# Reading a Nanobody Interface with a BrnT Toxin

An exposed leucine sits on a loop of our target, a bacterial BrnT family toxin, near a short helix carrying acidic side chains. The binder is a nanobody modelled against this patch.

Target sequence: MIYEWDKAKRLKNIAKHELDFVDADLVFESLEKVTVEVTRAIDKEIRYADFAKVKGKILKFVYTMRKKRIRCISFRIASQNERKCYEKAKNS

Starting nanobody: QLQLVESGGGLVQAGGSLRLSCTASGSIYGAGWFRQGPGKEREFVAVILGSGGSTQYVDSVKGRFTISRDNAKNTLYLQMNSLKSEDTAVYYCAARTLGDIYAVYWGKGTRVTVSS

Predicted complex (target, then binder):
């Protein structure tokens, strides 16, 4: 399994969200994650968003995937609404 | 599709040790252990990541339990030391495979009983 990213986007994600793509495996491999498709109309590849609790916070990891290659798009703390949706999915 | 088989459960005295094993029928990445005690909901125990081998544990087992894996054998282990009566549960192996990013695969469970 290979994680890949654009270097400039990785640095931008760290600056904006204080999270590094190198830690996205904590969400992607989580046994308690929720995965949803988040593909936009203009996207040429299917996009996924994974949500998982890491150290008391719900994190959101957005990526595309081909075989064993995972291309990191964004990695941030989930919004309040996204956190509520995650907790509802885990409690139902 | 992916099959997980646990072993190593049994009856043990408080303060004792057990080692659980879980063998997968194919390649796995995020993999871990859950447990369900009498009258309780299933709870997370430990996880080990396929990339880099990072581990995480529930607070109640930190320092007592150790998760490890042997990727050549597709096998996951849980070394349980300093066992307490509250560790009594059915222990389940769980894992993810790249063939289906939505699914978690579960074993049938192995019973651990800790007597005082």
């Amino acid at each position: 399994m290979i994680y890949e990213w654009d270097k400039a986007k990785r640095l931008k994600n760290i600056a904006k969200h204080e999270l590094d793509f190198v830690d996205a495996d904590l969400v992607f491999e989580s046994l308690e994650k929720v995965t949803v498709e988040v593909t936009r109309a203009i996207d040429k590849e299917i996009r996924y968003a994974d949500f998982a609790k890491v150290k008391g916070k719900i994190l959101k990891f957005v990526y595309t995937m081909r075989k064993k290659r995972i291309r990191c798009i964004s990695f941030r703390i989930a919004s309040q609404n996204e956190r509520k949706c995650y907790e509802k999915a885990k409690n139902s | 599709q992916l099959q997980l088989v646990e072993s190593g459960g049994g009856l043990v005295q408080a303060g004792g040790s057990l080692r659980l094993s879980c063998t997968a029928s194919g390649s796995i990445y995020g993999a871990g252990w859950f447990r369900q005690g009498p009258g309780k909901e299933r709870e997370f125990v430990a996880v080990i990541l396929g990339s880099g081998g990072s581990t995480q544990y529930v607070d109640s087992v930190k320092g007592r339990f150790t998760i490890s894996r042997d990727n050549a054998k597709n096998t996951l282990y849980l070394q349980m030391n300093s066992l307490k009566s509250e560790d009594t549960a059915v222990y389940y192996c769980a894992a993810r495979t790249l063939g289906d990013i939505y699914a978690v695969y579960w074993g049938k469970g192995t019973r651990v009983t800790v007597s005082s």

All structures and binding effects here are computed, not measured. Numbering is sequential along each chain and follows no antibody scheme. Each mutant is made from, and compared with, the template: the best design so far. Residues are the nanobody's unless assigned to the target.

## 1. R96W

Q: R96 hydrogen-bonds to the backbone of target S30 and lies against target L31 and K33, the latter a like charge. What does R96W do?

A: The predicted effect is strongly negative, and no reliable pose emerges. Tryptophan removes the repulsion but probably cannot reproduce arginine's reach and hydrogen bond.

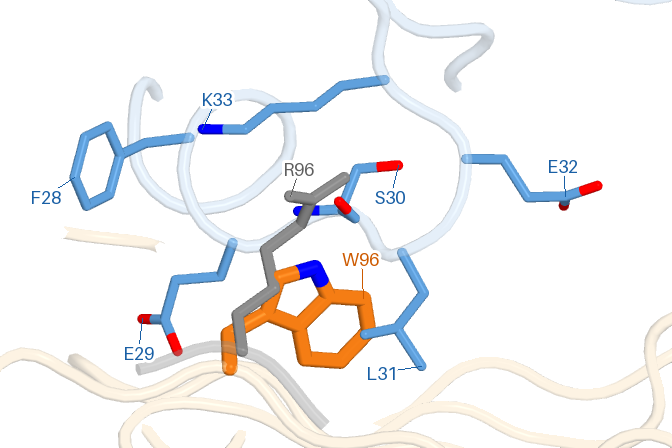
R96W overlaid on the template's pose, with the old side chain gray, the new one orange and target F28 through K33 blue. In every panel, a dashed line is a polar contact in that particular model; the discussion ignores those that don't recur across predictions.

## 2. A31V/R96W

Q: A31 grazes target L31, and R96 bonds to target S30. How does A31V/R96W fare?

A: It is far inferior by the score, with no dependable placement. Valine evidently cannot rescue the tryptophan.

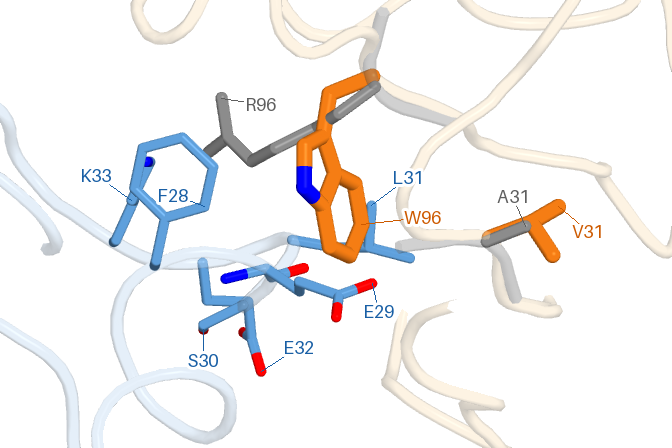
A31V/R96W overlaid on the template's pose, beside target F28 through K33.

## 3. L98D

Q: L98 rests against target M1, F28 and K68. What follows from L98D?

A: It is predicted to diminish binding sharply. D98 only brushes target K68, and G30 loses its hydrogen bond to target E29. Nonpolar packing seems to matter more here than an opposite charge near the lysine.

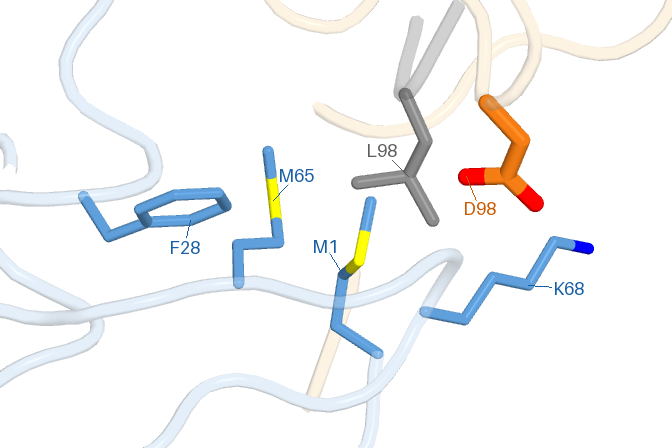
L98D with target M1, F28, M65 and K68.

## 4. I101K/V104Y

Q: I101 contacts target Y48 and M65, while V104 meets target L31. What about I101K/V104Y?

A: The pair is computed to be highly unfavorable, leaving the pose uncertain. Charge on a hydrophobic patch or crowding at target L31 could be responsible.

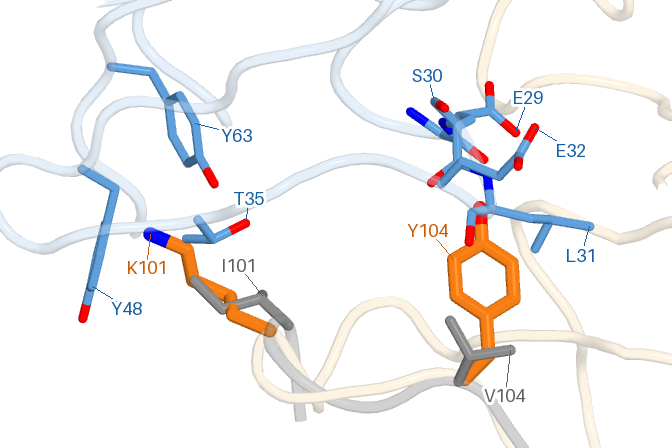
I101K/V104Y overlaid on the template's pose, near target L31, T35 and Y48.

## 5. G30D

Q: The backbone of G30 hydrogen-bonds to target E29. What happens with G30D?

A: The modelled interface deteriorates severely, and no trustworthy pose remains. Aspartate probably crowds and repels the glutamate.

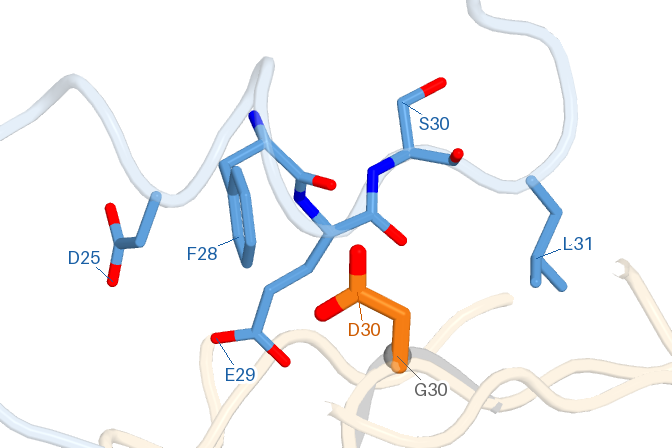
G30D overlaid on the template's pose, near target D25 and E29.

## 6. G30E

Q: G30E puts a longer acid at that same contact with target E29. How does it compare with the template?

A: It is far inferior by the score and cannot be placed reliably. Extra reach apparently solves neither the charge nor the space problem.

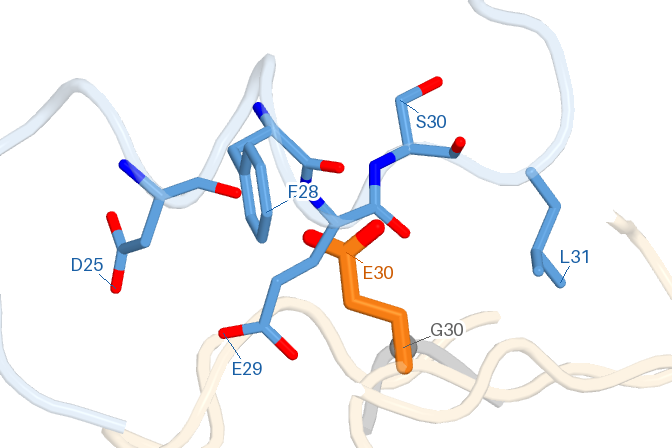
G30E overlaid on the template's pose, near target D25 and E29.

## 7. Y29F/L98I

Q: Y29 touches target M1, F28 and E29; L98 touches target M1, F28 and K68. What does Y29F/L98I bring?

A: The predicted effect is positive, and this becomes the template. F29 meets target I2, Y3, F28 and E29, while I98 meets target I2 and K68. Shedding the hydroxyl or moving the branch may suit this largely nonpolar surface, but neither mutation can be credited alone.

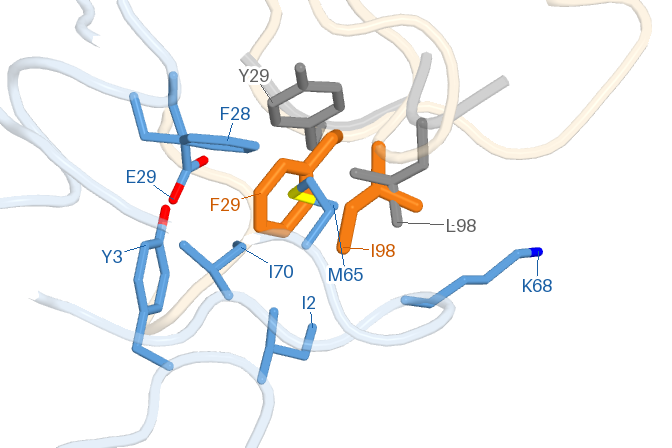
Y29F/L98I with target I2, Y3, F28, E29 and K68.

## 8. G50L/A95K

Q: G50 makes a backbone hydrogen bond to target E29, and A95 skims target L31. What comes of G50L/A95K?

A: It is predicted to diminish binding greatly, with no convincing pose. Either larger side chain may lack room.

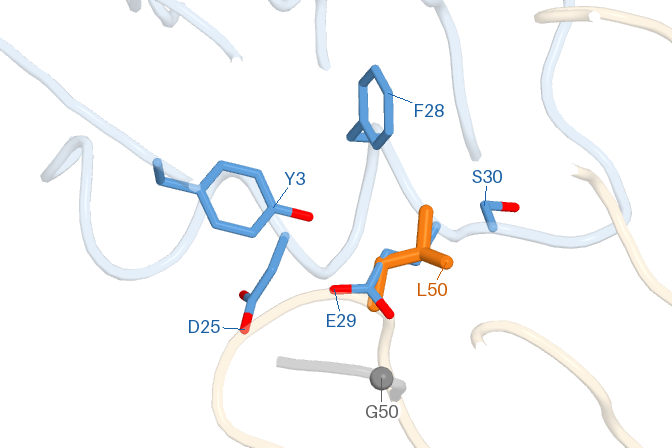
G50L overlaid on the template's pose, near target D25, F28 and E29.

## 9. L49K/I98V

Q: L49 lies along target D25, L26 and E29, and I98 against target I2 and K68. How does L49K/I98V do?

A: It is computed to be very unfavorable, and its placement is unresolved. Lysine looks complementary to the acids, so charge offers no easy explanation; the shorter valine may contribute.

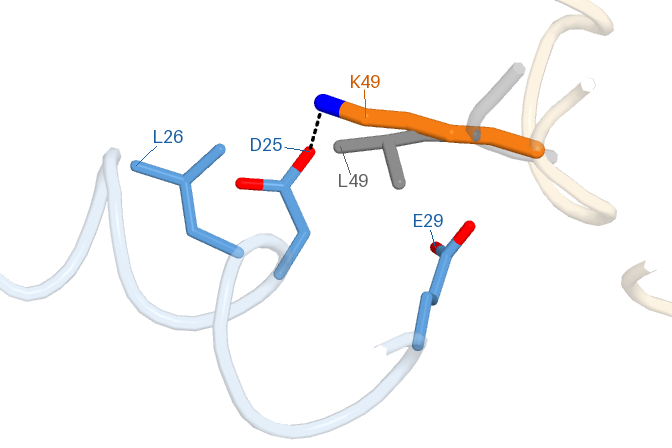
L49K with target D25, L26 and E29.

## 10. G30S/L49I

Q: In this template G30 only grazes target E29 and L31, while L49 contacts target D25, L26 and E29. What does G30S/L49I change?

A: The modelled interface deteriorates badly, leaving no credible pose. Position 30 may have no room for a side chain, although the isoleucine could share the blame.

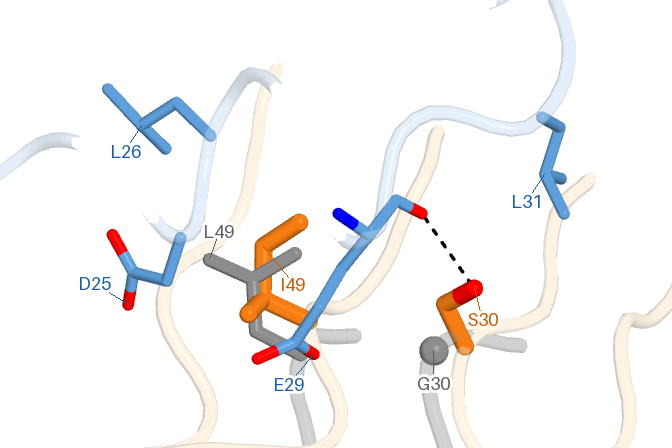
G30S/L49I with target D25, L26, E29 and L31.

## 11. L49T

Q: L49T puts a smaller, polar residue against target D25, L26 and E29. What is the result?

A: It is predicted to boost binding and is carried forward. T49 keeps those contacts and hydrogen-bonds to target D25, while S54 and Q56 now reach target L26. A small hydroxyl-bearing side chain plausibly suits this acidic face better than leucine.

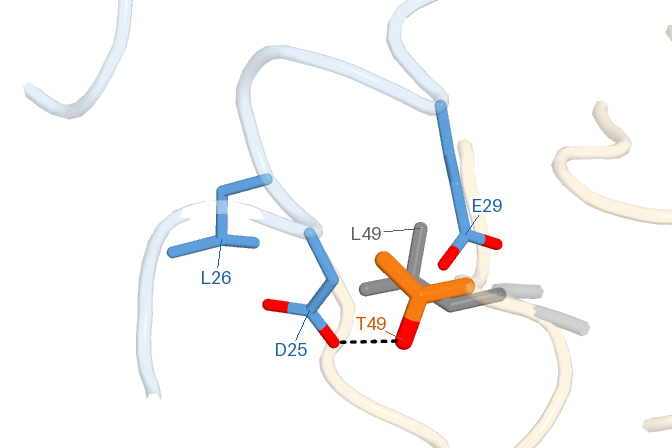
L49T with target D25, L26 and E29.

## 12. F29A/V104A

Q: F29 now touches target I2, Y3, F28, E29 and I70, and V104 touches target L31. Where does F29A/V104A land?

A: It is far inferior by the score. A29 retains only target E29, and A104 scarcely reaches target L31. Lost hydrophobic packing at either position is the likely cause.

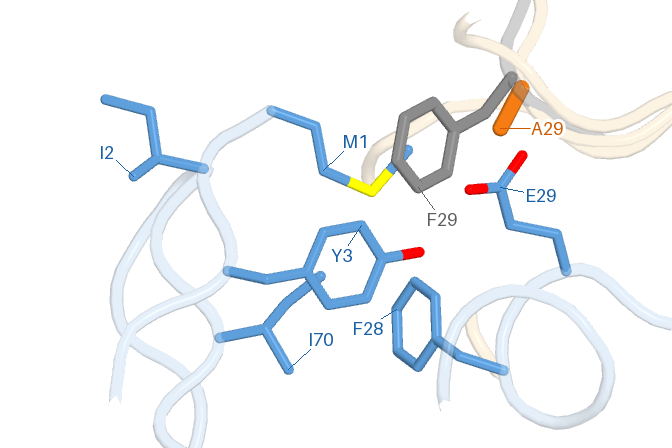
F29A with target I2, Y3, F28, E29 and I70.

## 13. G30S/A31W

Q: In the current template, G30's backbone bonds to target E29, and A31 brushes target L31. What about G30S/A31W?

A: The predicted effect is strongly negative, and the pose is undetermined. Crowding is plausible, from either mutation or both.

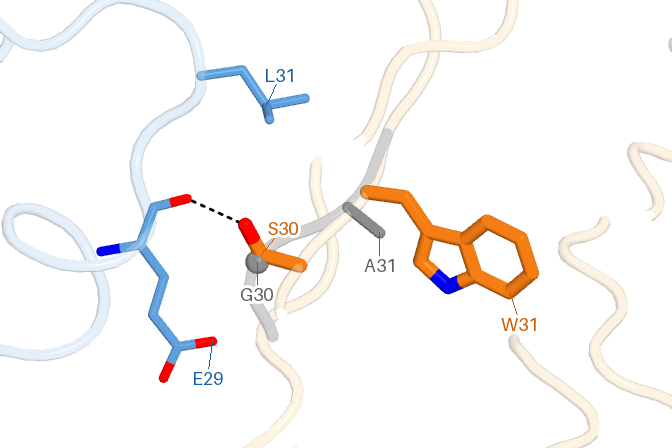
G30S/A31W with target E29 and L31.

## 14. A31S/S54D

Q: A31 lightly touches target L31, and S54 sits against target L26. How does A31S/S54D fare?

A: It is computed to be highly unfavorable. S31 remains a marginal contact, while D54 keeps target L26 but lies near target D23 and D25. Repulsion is a likely culprit, though S54D is not tested alone.

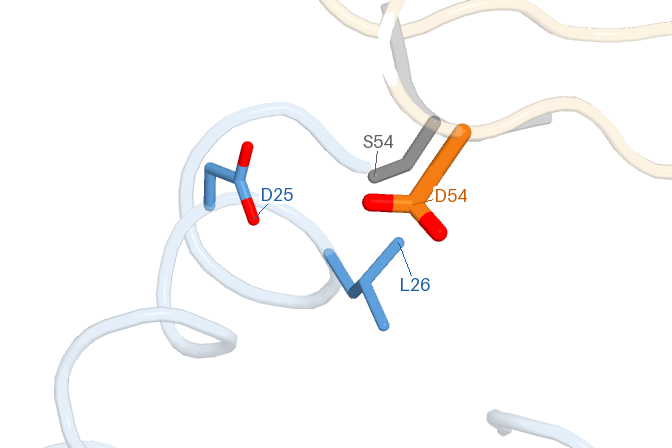
S54D with target D25 and L26.

## 15. R96K

Q: R96 contacts target E29, L31 and K33 and bonds to the backbone of target S30. What does R96K do?

A: It is predicted to diminish binding substantially. K96 still meets target L31 and stays near the like charge of target K33, but the hydrogen bond is gone. Arginine's flat guanidinium group, more than its charge, appears to matter.

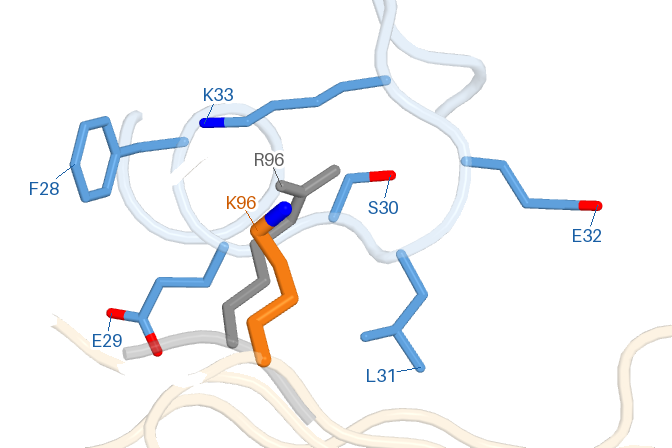
R96K with target E29, S30, L31 and K33.

## 16. Y102S

Q: Y102 leans on target T35. What follows from Y102S?

A: The modelled interface deteriorates markedly. S102 makes no lasting contact, and I98 loses target K68. The ring may both cover the target's strand and brace its own loop.

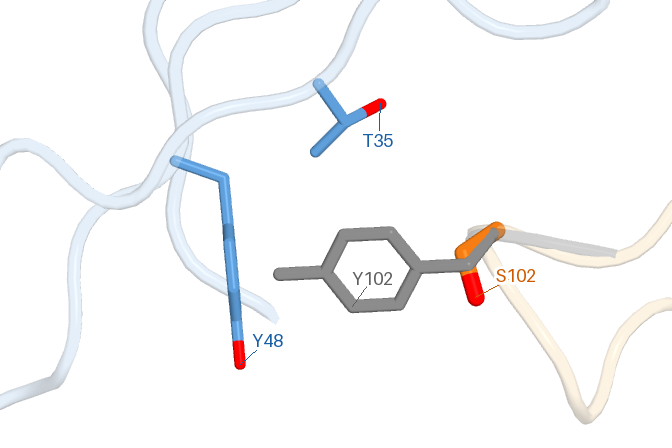
Y102S with target T35 and Y48.

## 17. F29L

Q: F29 spans target I2, Y3, F28, E29 and I70. What happens with F29L?

A: The mutant is superior by the score and becomes the template. L29 keeps target I2, F28 and E29, and I98 picks up target I70, although T49 loses its hydrogen bond. Leucine may fit more easily, but the contacts do not clearly explain the gain.

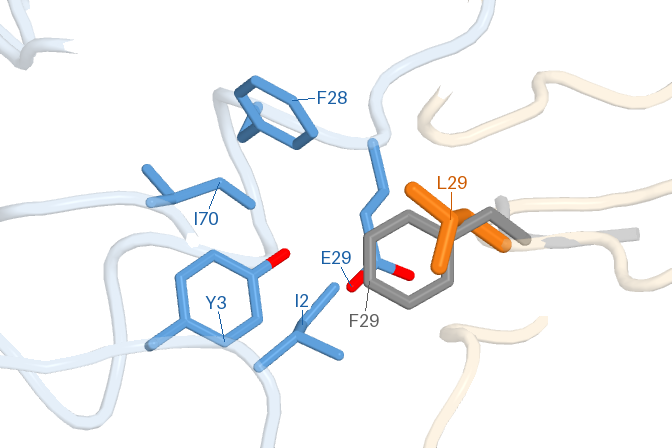
F29L with target I2, Y3, F28, E29 and I70.

## 18. I101D

Q: I101 nestles among target F28, T35, Y48 and M65. What does I101D bring?

A: The predicted effect is strongly negative. D101 holds no consistent contact, and L29 loses target I2 and F28. Aspartate probably prefers water to this hydrophobic patch.

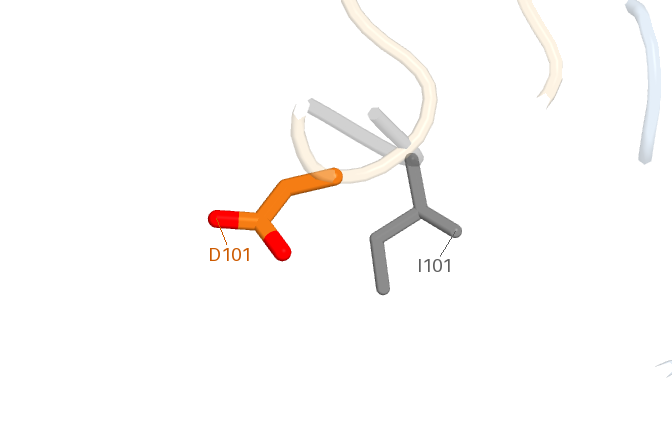
I101D with the template overlaid on the mutant's pose and no target residue close enough to draw.

## What the target wants

The best design is mutant 17, which carries Y29L/L49T/L98I relative to the start and is far superior to it by the score.

Final nanobody: QLQLVESGGGLVQAGGSLRLSCTASGSILGAGWFRQGPGKEREFVAVITGSGGSTQYVDSVKGRFTISRDNAKNTLYLQMNSLKSEDTAVYYCAARTIGDIYAVYWGKGTRVTVSS

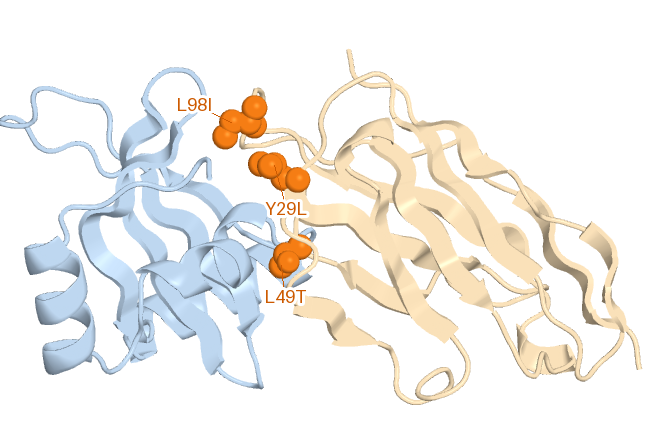
The final complex, with the target pale blue, the nanobody pale orange and the side chains changed by Y29L/L49T/L98I as orange spheres.

The predictions favor glycines at 30 and 50, whose backbones hydrogen-bond to target E29, and arginine at 96, which bonds to the backbone of target S30. Together with R96, the nonpolar F34, V47 and V104 surround target L31.

They also favor medium-sized aliphatic side chains around target F28: L29 toward target I2, I98 toward target M65 and I70, and I101 toward target Y48. Tyrosine at 102 covers target T35, and a small, polar threonine at 49 suits target D25.

The predictions argue against acids at 30, 98 and 101, replacing R96, and shrinking Y102. Less certainly, since the mutations come in pairs, they disfavor an acid at 54, added bulk at 31, 50 or 95, and trimming 29 or 104 to alanine.